Mutating a minibinder against a capsid stabilizing protein

An isoleucine in a loop of the capsid stabilizing protein offers a hydrophobic knob at a site otherwise rich in glycines and polar residues. Our 81-residue minibinder is modelled against this surface. All structures and binding effects here are computed, not measured.

Target sequence: MSNTKILGKNAEYTYKEGEVASGATVYPGMVVEETGTITDGAGEPTPLVQPVSSVEKIGENFRVALTPRSPPHANDADVPIEHEYDAGEHVQYATVYAGRVQNAILADGGVLASSSDANVSYDDALGTNDDGTLQITTAGGSVLCRAREGVDNSTGGGGAGGVDGARIDVEVTA

Starting binder: PTLVERVDANARRNAHNGVFTPELFLGDPENPAAQALYEELEASPRVEILAETIEPATGGERAAMKSASGRYRLVRIRYRV

Predicted starting complex, target first:
């Protein structure tokens, strides 16, 4: 089985489950946000979850989508990390307070205001793009995590989500 | 919106016991627009600056010459809702 792990061995996190918001698709490794709740017949509210939808979101907790526990295509050519959660499906995610996160998704430089914000070096401060991917944080943004490897997606072609995305190891430092 | 207004909007959703402690990237301290962000934080009665670090510019910031001094300012703040 290929690398499907999102949370590093010593990460400090709270595991959560939610439902993917209408019109959204979530890939493992996306940074996600809670946009509301939905109440089923039992009265227990379930978070509605979508990819973070604003560039440079201030002070957002680091929430990352995890790989599904029972991926439907375990024997397919696809790896579990590429299996999306579609709108209305239950999504497993974590709020990470500290530690390593593997296989986060770096933004496609072609869709950024500055493509060089997808040319990441070790220890760069990273914040959000508007599609659940990360980019180098610019002035006025929040430091969501720090890069723990160099990855250059400035020319794009990697895509966000599960299609040839530029995966990147990061660390949430507080 | 101003930086403090953006912090306030997110603090309402993310505060713990009425306190929100984000780390903010302020950019090149020698750039007047970047320095103005720091001064906005200093002027706000709801903001306490807990730590300030000046780091070498790395990655895309250096490649794009966004930091003429070659350095960035980061701050950790405490924001009370």
């Amino acid at each position: 089985m290929s690398n499907t792990k999102i949370l590093g061995k010593n990460a400090e996190y709270t595991y959560k489950e939610g439902e993917v918001a209408s019109g959204a698709t979530v890939y493992p490794g996306m940074v996600v946000e809670e946009t509301g709740t939905i109440t089923d017949g039992a009265g227990e509210p379930t978070p509605l979850v979508q990819p973070v939808s604003s560039v440079e979101k201030i002070g957002e907790n680091f929430r990352v989508a995890l790989t599904p526990r029972s991926p439907p295509h375990a024997n397919d050519a696809d790896v579990p990390i590429e299996h999306e959660y579609d709108a209305g499906e239950h999504v497993q995610y974590a709020t990470v307070y500290a530690g390593r996160v593997q296989n986060a998704i770096l933004a496609d430089g072609g869709v950024l205001a500055s493509s060089s914000d997808a040319n990441v070096s070790y220890d760069d401060a990273l914040g959000t793009n508007d599609d659940g991917t990360l980019q180098i944080t610019t002035a006025g943004g929040s430091v969501l995590c720090r890069a723990r490897e160099g990855v250059d997606n400035s020319t794009g072609g990697g895509g966000a989500g599960g299609v040839d995305g530029a995966r990147i190891d990061v660390e949430v430092t507080a | 919106p101003t930086l403090v207004e953006r912090v306030d909007a997110n603090a309402r959703r993310n505060a713990h016991n009425g306190v929100f402690t984000p780390e903010l990237f302020l950019g090149d301290p020698e750039n007047p627009a970047a320095q103005a962000l720091y001064e906005e934080l200093e002027a706000s009665p709801r903001v306490e600056i807990l730590a300030e670090t000046i780091e070498p510019a790395t990655g895309g910031e250096r490649a794009a010459m966004k930091s003429a001094s070659g350095r960035y300012r980061l701050v950790r703040i405490r924001y009370r809702v």

That isoleucine is the target's I58, and the binder surrounds it with R6, V7 and N10 from helix 1 and L24 from strand 1. Strand 1 also makes backbone hydrogen bonds to the target's G140, G141 and V143, while the binder's E55 forms a salt bridge with target R146. Each mutant is built on the best design so far, the baseline, and compared with it. Mutations always refer to the binder.

Mutant 1. The first mutation is G27L, and the result is predicted to be a looser binder than the baseline. The glycine, in strand 1, only grazes the target's A139, and with leucine the model cannot place the binder reliably. There may be too little room for the side chain, or the strand may need glycine's backbone freedom.

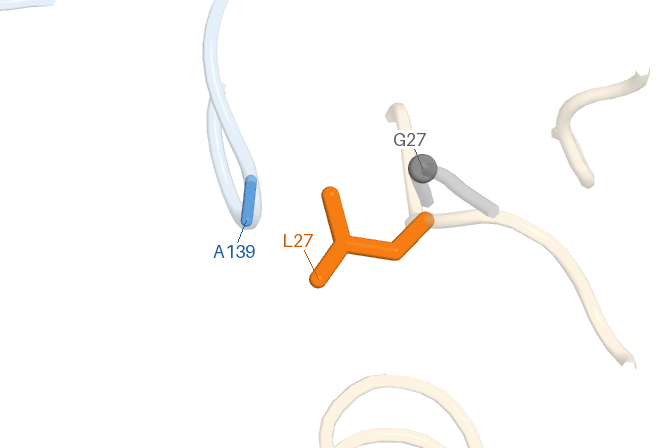
G27L beside the target's A139, with the old side chain in gray, the new one in orange and target residues in blue. Here and below, any dashes link polar atoms that lie close in one sampled model; a bond that most other predictions lack is treated as absent in the text.

Mutant 2. In the L26I mutant, the predicted bond with the target is about as strong as in the baseline. Leucine and isoleucine both just brush the target's A139 from strand 1. The position seems peripheral enough to take either isomer, and we keep leucine.

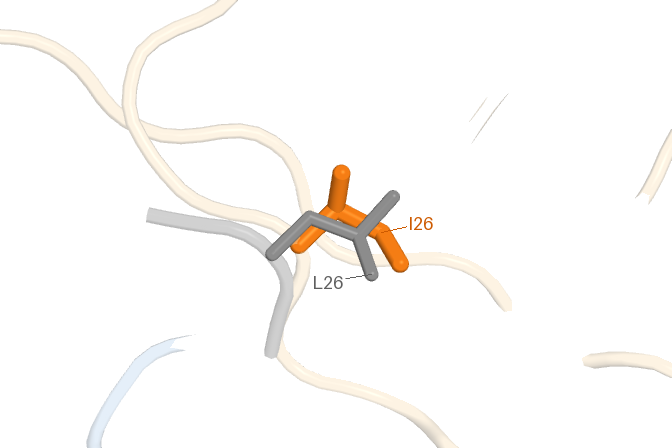
L26I, with no target residue close enough to be drawn.

Mutant 3. With F20D+F25Y+R76V in place, the binder is predicted to underperform the baseline. Originally, F20 rests on the target's G59, F25 covers target residues T137 to A139, and R76 skims target A174. The mutant has no dependable docking. Putting a carboxylate where an aromatic ring lay against the target could be costly, but we cannot separate the three mutations here.

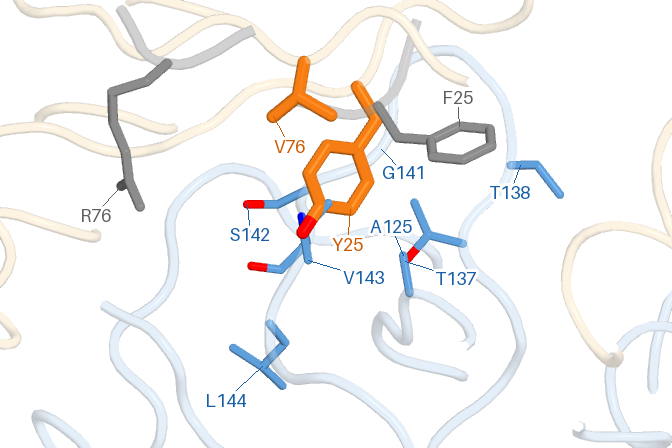
F25Y and R76V laid onto the earlier design's pose, with target residues including A125, T137, T138 and V143.

Mutant 4. With L37A+G59D in place, computed binding is far weaker than for the baseline. L37 reaches from helix 2 to the target's A139, and the binder's loop residue G59 lightly contacts target S121 and D124. The mutant's position on the target is uncertain. Alanine gives up hydrophobic surface and aspartate brings negative charge toward D124, so either could be responsible.

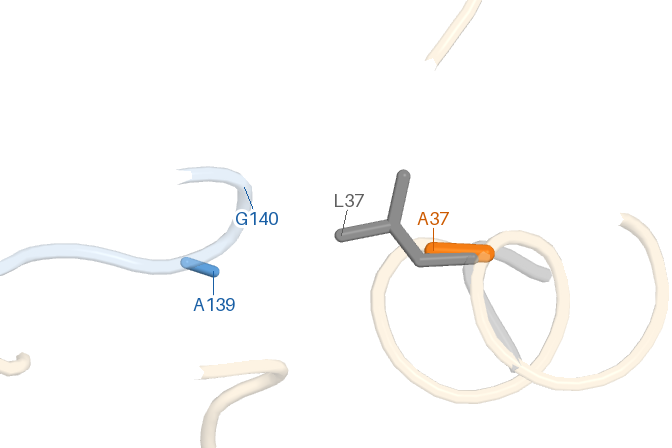
L37A laid onto the earlier design's pose, with the target's A139 and G140.

Mutant 5. Relative to the baseline, L3K+R6W makes the predicted interaction far weaker. In helix 1, L3 touches the target's G140, while R6 lies against target I58 and hydrogen-bonds to the backbone of E56 and G140. No convincing complex emerges for the mutant. Tryptophan probably cannot reproduce arginine's bridge between the two target loops, though the added charge at position 3 may also contribute.

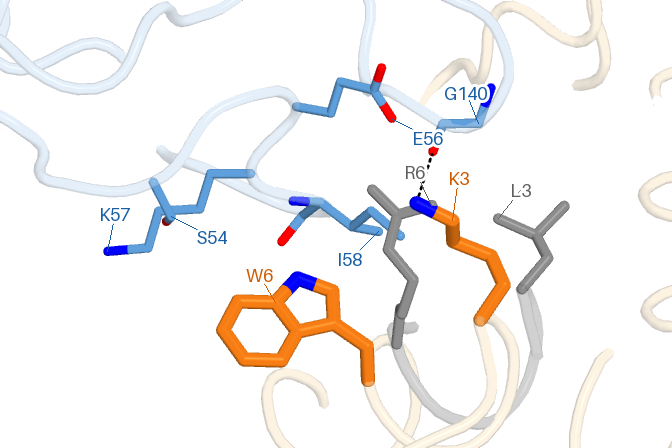
R6W and L3K, with the target's S54, E56, K57, I58 and G140.

Mutant 6. The binder is changed by F25Y alone, with no net effect on predicted binding. Tyrosine keeps the backbone hydrogen bonds to the target's G140 and G141 and still covers T137 and T138, trading A139 for A125 and V143. Phenylalanine stays. Since the hydroxyl is tolerated, the loss in mutant 3 probably involves F20D or R76V.

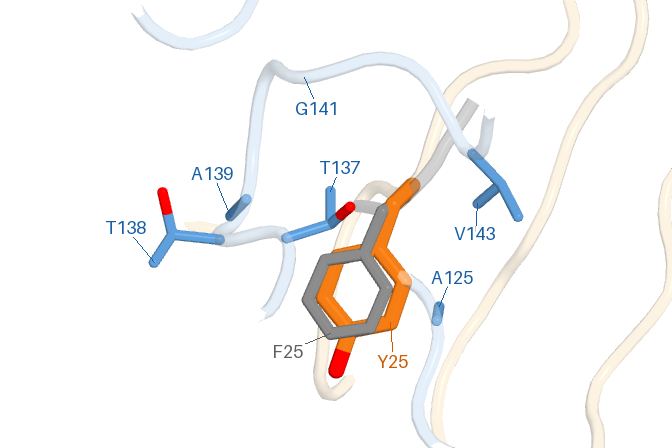
F25Y with the target's A125, T137, T138, A139, G141 and V143.

Mutant 7. Next comes E23Q, which gives a tighter binder than the baseline in the model. Like glutamate, glutamine lies against the target's V143 and pairs with it backbone to backbone, so the contacts do not explain the gain. A neutral amide may be cheaper to shield from water than a carboxylate. This becomes the baseline.

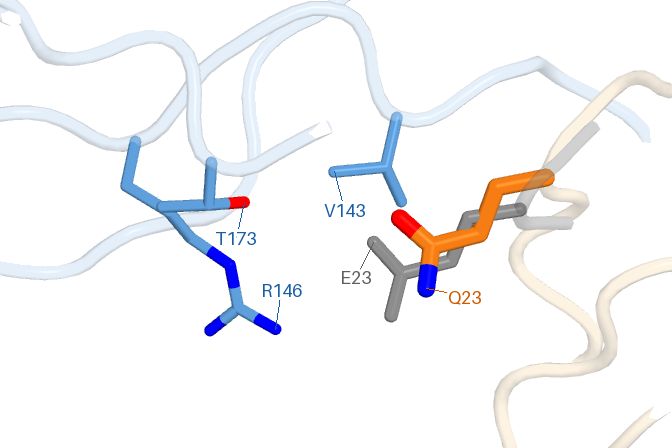
E23Q with the target's V143, R146 and T173.

Mutant 8. In the F20L+F25L+L74V mutant, the modelled bond with the target is stronger than in the baseline. F20 has been covering the target's I58 to E60, whereas L20 touches only G59. L25 keeps the backbone bonds to target G140 and G141, but the ring's broad footprint shrinks to A139. In strand 3, L74 leans on target V143, while V74 merely grazes V143 and R146. Fewer contacts hardly explain a gain; perhaps smaller side chains let the backbones fit more comfortably. All three are carried forward, without individual credit.

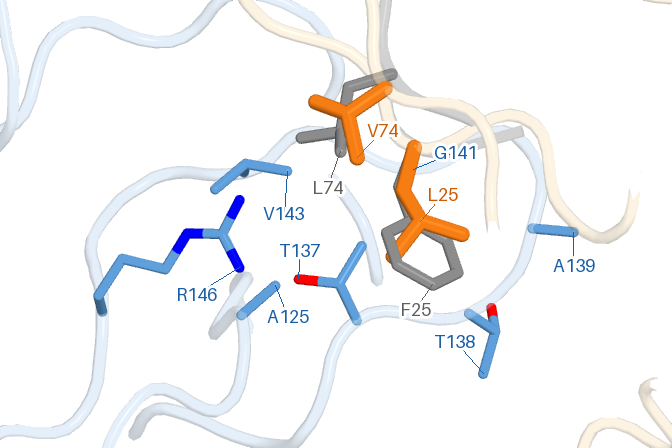
F25L and L74V, with target residues including T137, A139, V143 and R146.

Mutant 9. With N14R+Y72Q in place, the binder is expected to outperform the baseline. N14, in a loop, scarcely reaches the target's E60; arginine hydrogen-bonds to the backbone of target G59, although it sits near the like charge of R63. Position 72 in strand 3 has no steady target contact either way. Elsewhere, hydrogen bonds appear from binder Q23 to target T173, from the binder's G59 backbone to target D124, and from binder E61 to the target's A139 backbone. The interface seems to settle as a whole, and both mutations join the baseline.

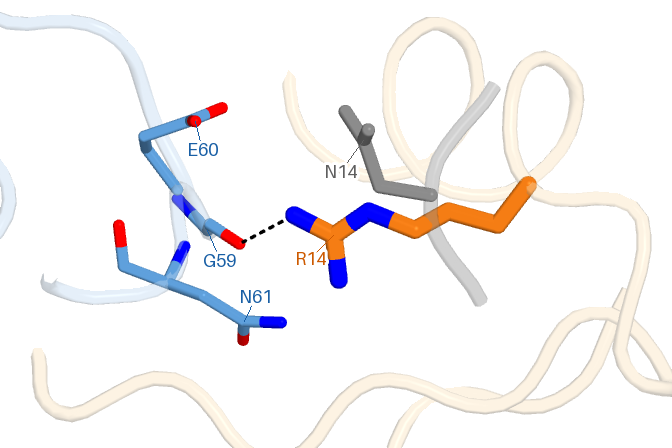
N14R with the target's G59, E60 and N61.

Mutant 10. With A34D in place, predicted binding is far weaker than for the baseline. A34 in helix 2 has no steady contact with the target, yet the mutant no longer docks convincingly. The contacts offer no explanation. Aspartate is a poor helix former and may disturb the binder's own fold.

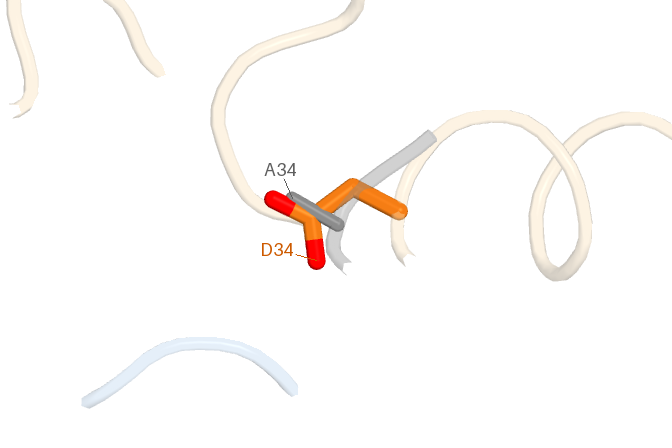
A34D laid onto the earlier design's pose, with no target residue close enough to be drawn.

Mutant 11. Relative to the baseline, E61D weakens the computed interaction. The binder's loop glutamate lies along the target's T138 and A139 and hydrogen-bonds to the A139 backbone, whereas aspartate holds no steady contact. Binder L25 picks up target T138, but R6 loses its bond to target E56. The charge is unchanged, so the missing methylene's reach seems to be what matters.

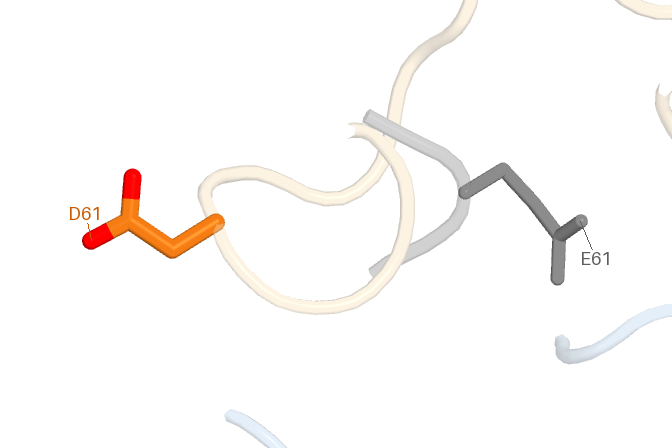
E61D with the old binder laid onto the new pose and no target residue close enough to be drawn.

Mutant 12. The binder is changed by D8R+L24V+A63T, and predicted binding is severely impaired. Of the original residues, only L24 steadily touches the target, at I58, and the mutant cannot be placed with confidence. Valine may be too short to reach that isoleucine, although D8R in helix 1 and A63T in a loop could act through the fold.

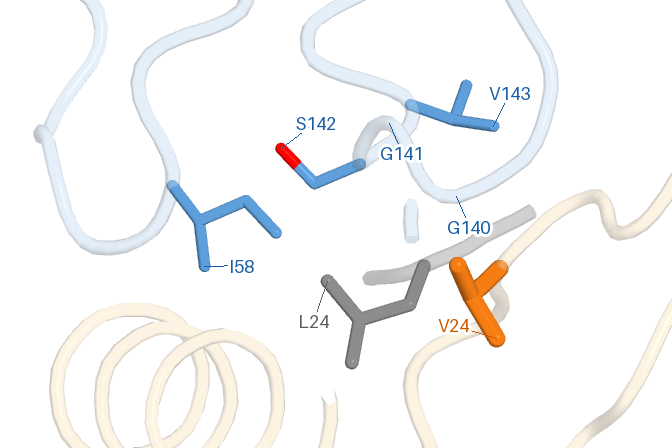
L24V with the target's I58, G140, G141, S142 and V143.

Mutant 13. We now evaluate P22I, which is predicted to bind more loosely than the baseline. The loop proline hardly touches the target's G59, while isoleucine sits against it, and binder L3 and L25 gain contact with target G140 and T138, respectively. However, Q23 loses its packing against target V143, and R76 its bond to the target's T173 backbone. Proline may help position the entry into strand 1.

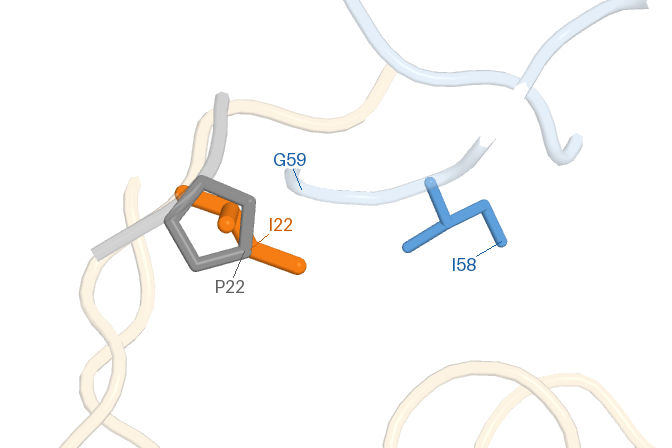
P22I with the target's I58 and G59.

Mutant 14. In the R14N+P22I mutant, the predicted bond with the target is about as strong as in the baseline. Asparagine keeps the hydrogen bond to the target's G59 backbone, adds bonds to E60, N61 and R63, and removes the like-charge pairing with R63. I22 again meets target G59. Binder N10 gains contact with that glycine and Q23 bonds to the target's T173 backbone, while the binder loses Q23's packing against V143, L37's against A139, and R62's salt bridge to D124. Set beside mutant 13, R14N appears to offset P22I, which cautions against crediting arginine for mutant 9. The baseline stays.

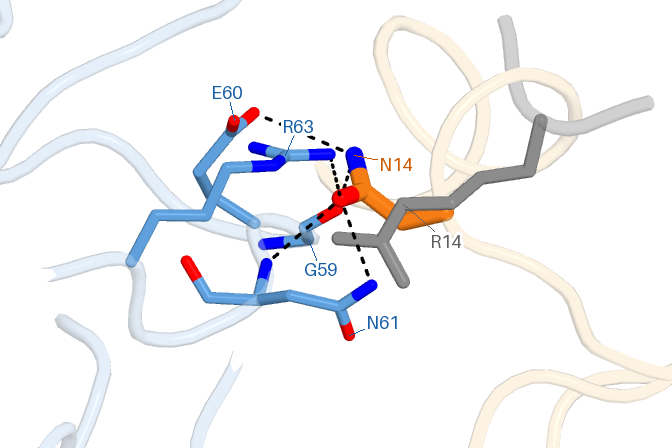
R14N with the old binder laid onto the new pose, beside the target's G59, E60, N61 and R63.

Mutant 15. With R6K+R14Q+L24G in place, the binder is predicted to fall far short of the baseline, and no reliable complex forms in the model. R6 and L24 both flank the target's I58, and R14 bonds to the neighbouring G59. Lysine lacks arginine's forked hydrogen-bonding head, glycine removes a hydrophobic side chain, and glutamine changes the reach at position 14. The blame cannot be divided, but all three affect the grip on the same target loop.

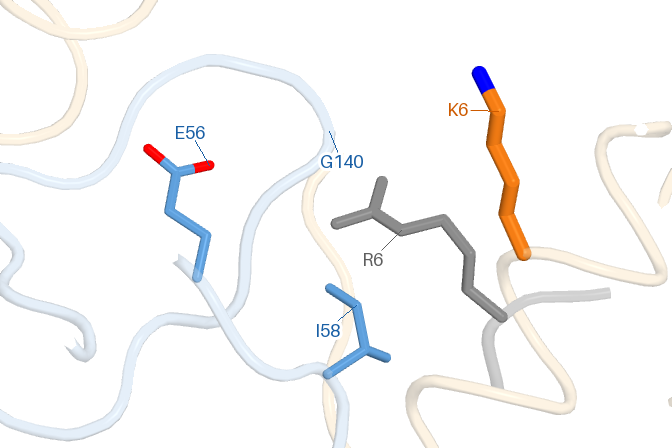
R6K laid onto the earlier design's pose, with the target's E56, I58 and G140.

Mutant 16. With L25T in place, computed binding is far weaker than for the baseline. Leucine lies against the target's T137 and A139 while its backbone bonds to G140 and G141; with threonine the docking becomes uncertain. Phenylalanine, tyrosine and leucine all support this pairing, so the position probably needs more hydrophobic bulk than threonine supplies.

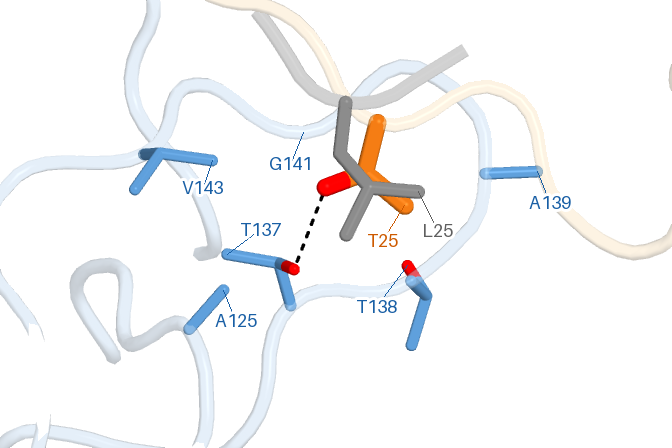
L25T with the target's A125, T137, T138, A139, G141 and V143.

Mutant 17. Relative to the baseline, E55K makes the predicted interaction far weaker. In strand 2, glutamate's salt bridge to the target's R146 gives way to a lysine that pairs with target D123 but lies close to R146's positive charge. The binder's adjoining loop rearranges, with T58 and G60 gaining contacts around target D123 and D124 as binder G59 loses its bond to D124. The R6 bond to target E56 and the L25 contact with target A139 also go. The new salt bridge apparently cannot pay for the repulsion and the shift.

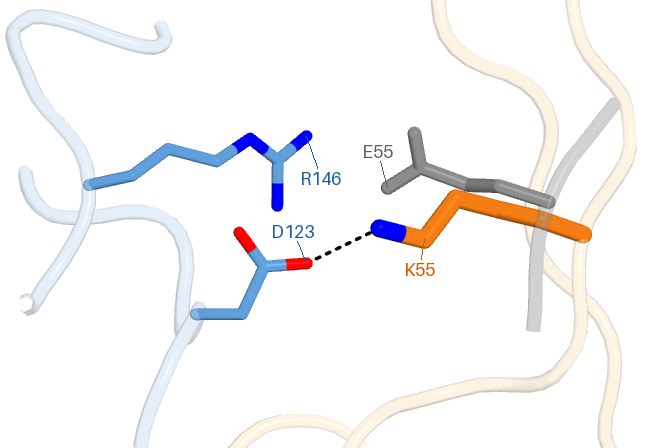
E55K with the target's D123 and R146.

The best design overall is mutant 9, which differs from the start by N14R+F20L+E23Q+F25L+Y72Q+L74V. It is predicted to bind far better than the starting binder, with a confidently modelled interface.

Final binder: PTLVERVDANARRRAHNGVLTPQLLLGDPENPAAQALYEELEASPRVEILAETIEPATGGERAAMKSASGRQRVVRIRYRV

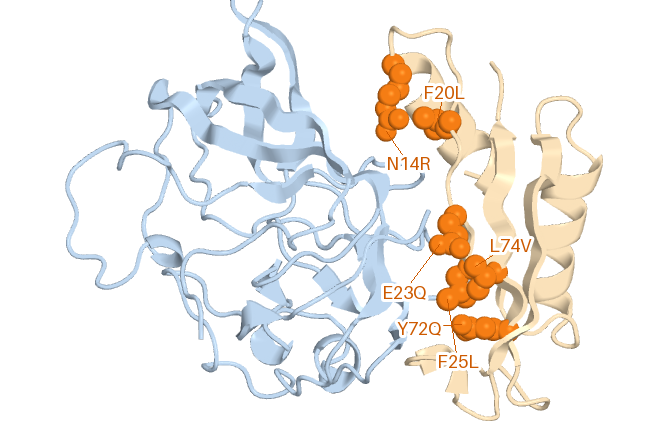
The final complex, with the target in pale blue, the binder in pale orange and side chains that differ from the start as orange spheres.

So what does this target want? The predictions favor enclosing its I58 with the binder's R6, V7 and L24, with R6 and N10 hydrogen-bonding to the nearby target backbone. Positions 6 and 24 change only in combination, so their individual importance is inferred. Binder position 14 can bond to the same target loop with arginine or asparagine.

Along the target's G140 to V143, the predictions favor backbone pairing with strand 1, with neutral glutamine at binder position 23 and leucine or an aromatic ring at 25. Around that core, they favor a glutamate at 61 long enough to reach target A139, and an acid at 55 facing target R146. Binder L37 against A139, R62 paired with D124, and R76 bonded to the backbone of T173 and A174 complete the modelled interface.

The predictions argue against threonine at binder position 25, leucine for G27, shortening E61, reversing the charge of E55, and replacing P22 with isoleucine on its own. They also disfavor aspartate at 34, although that position has no steady contact with the target. Extra contact does not reliably help here: the model prefers a set of smaller hydrophobic side chains at 20, 25 and 74, with the backbone pairing intact.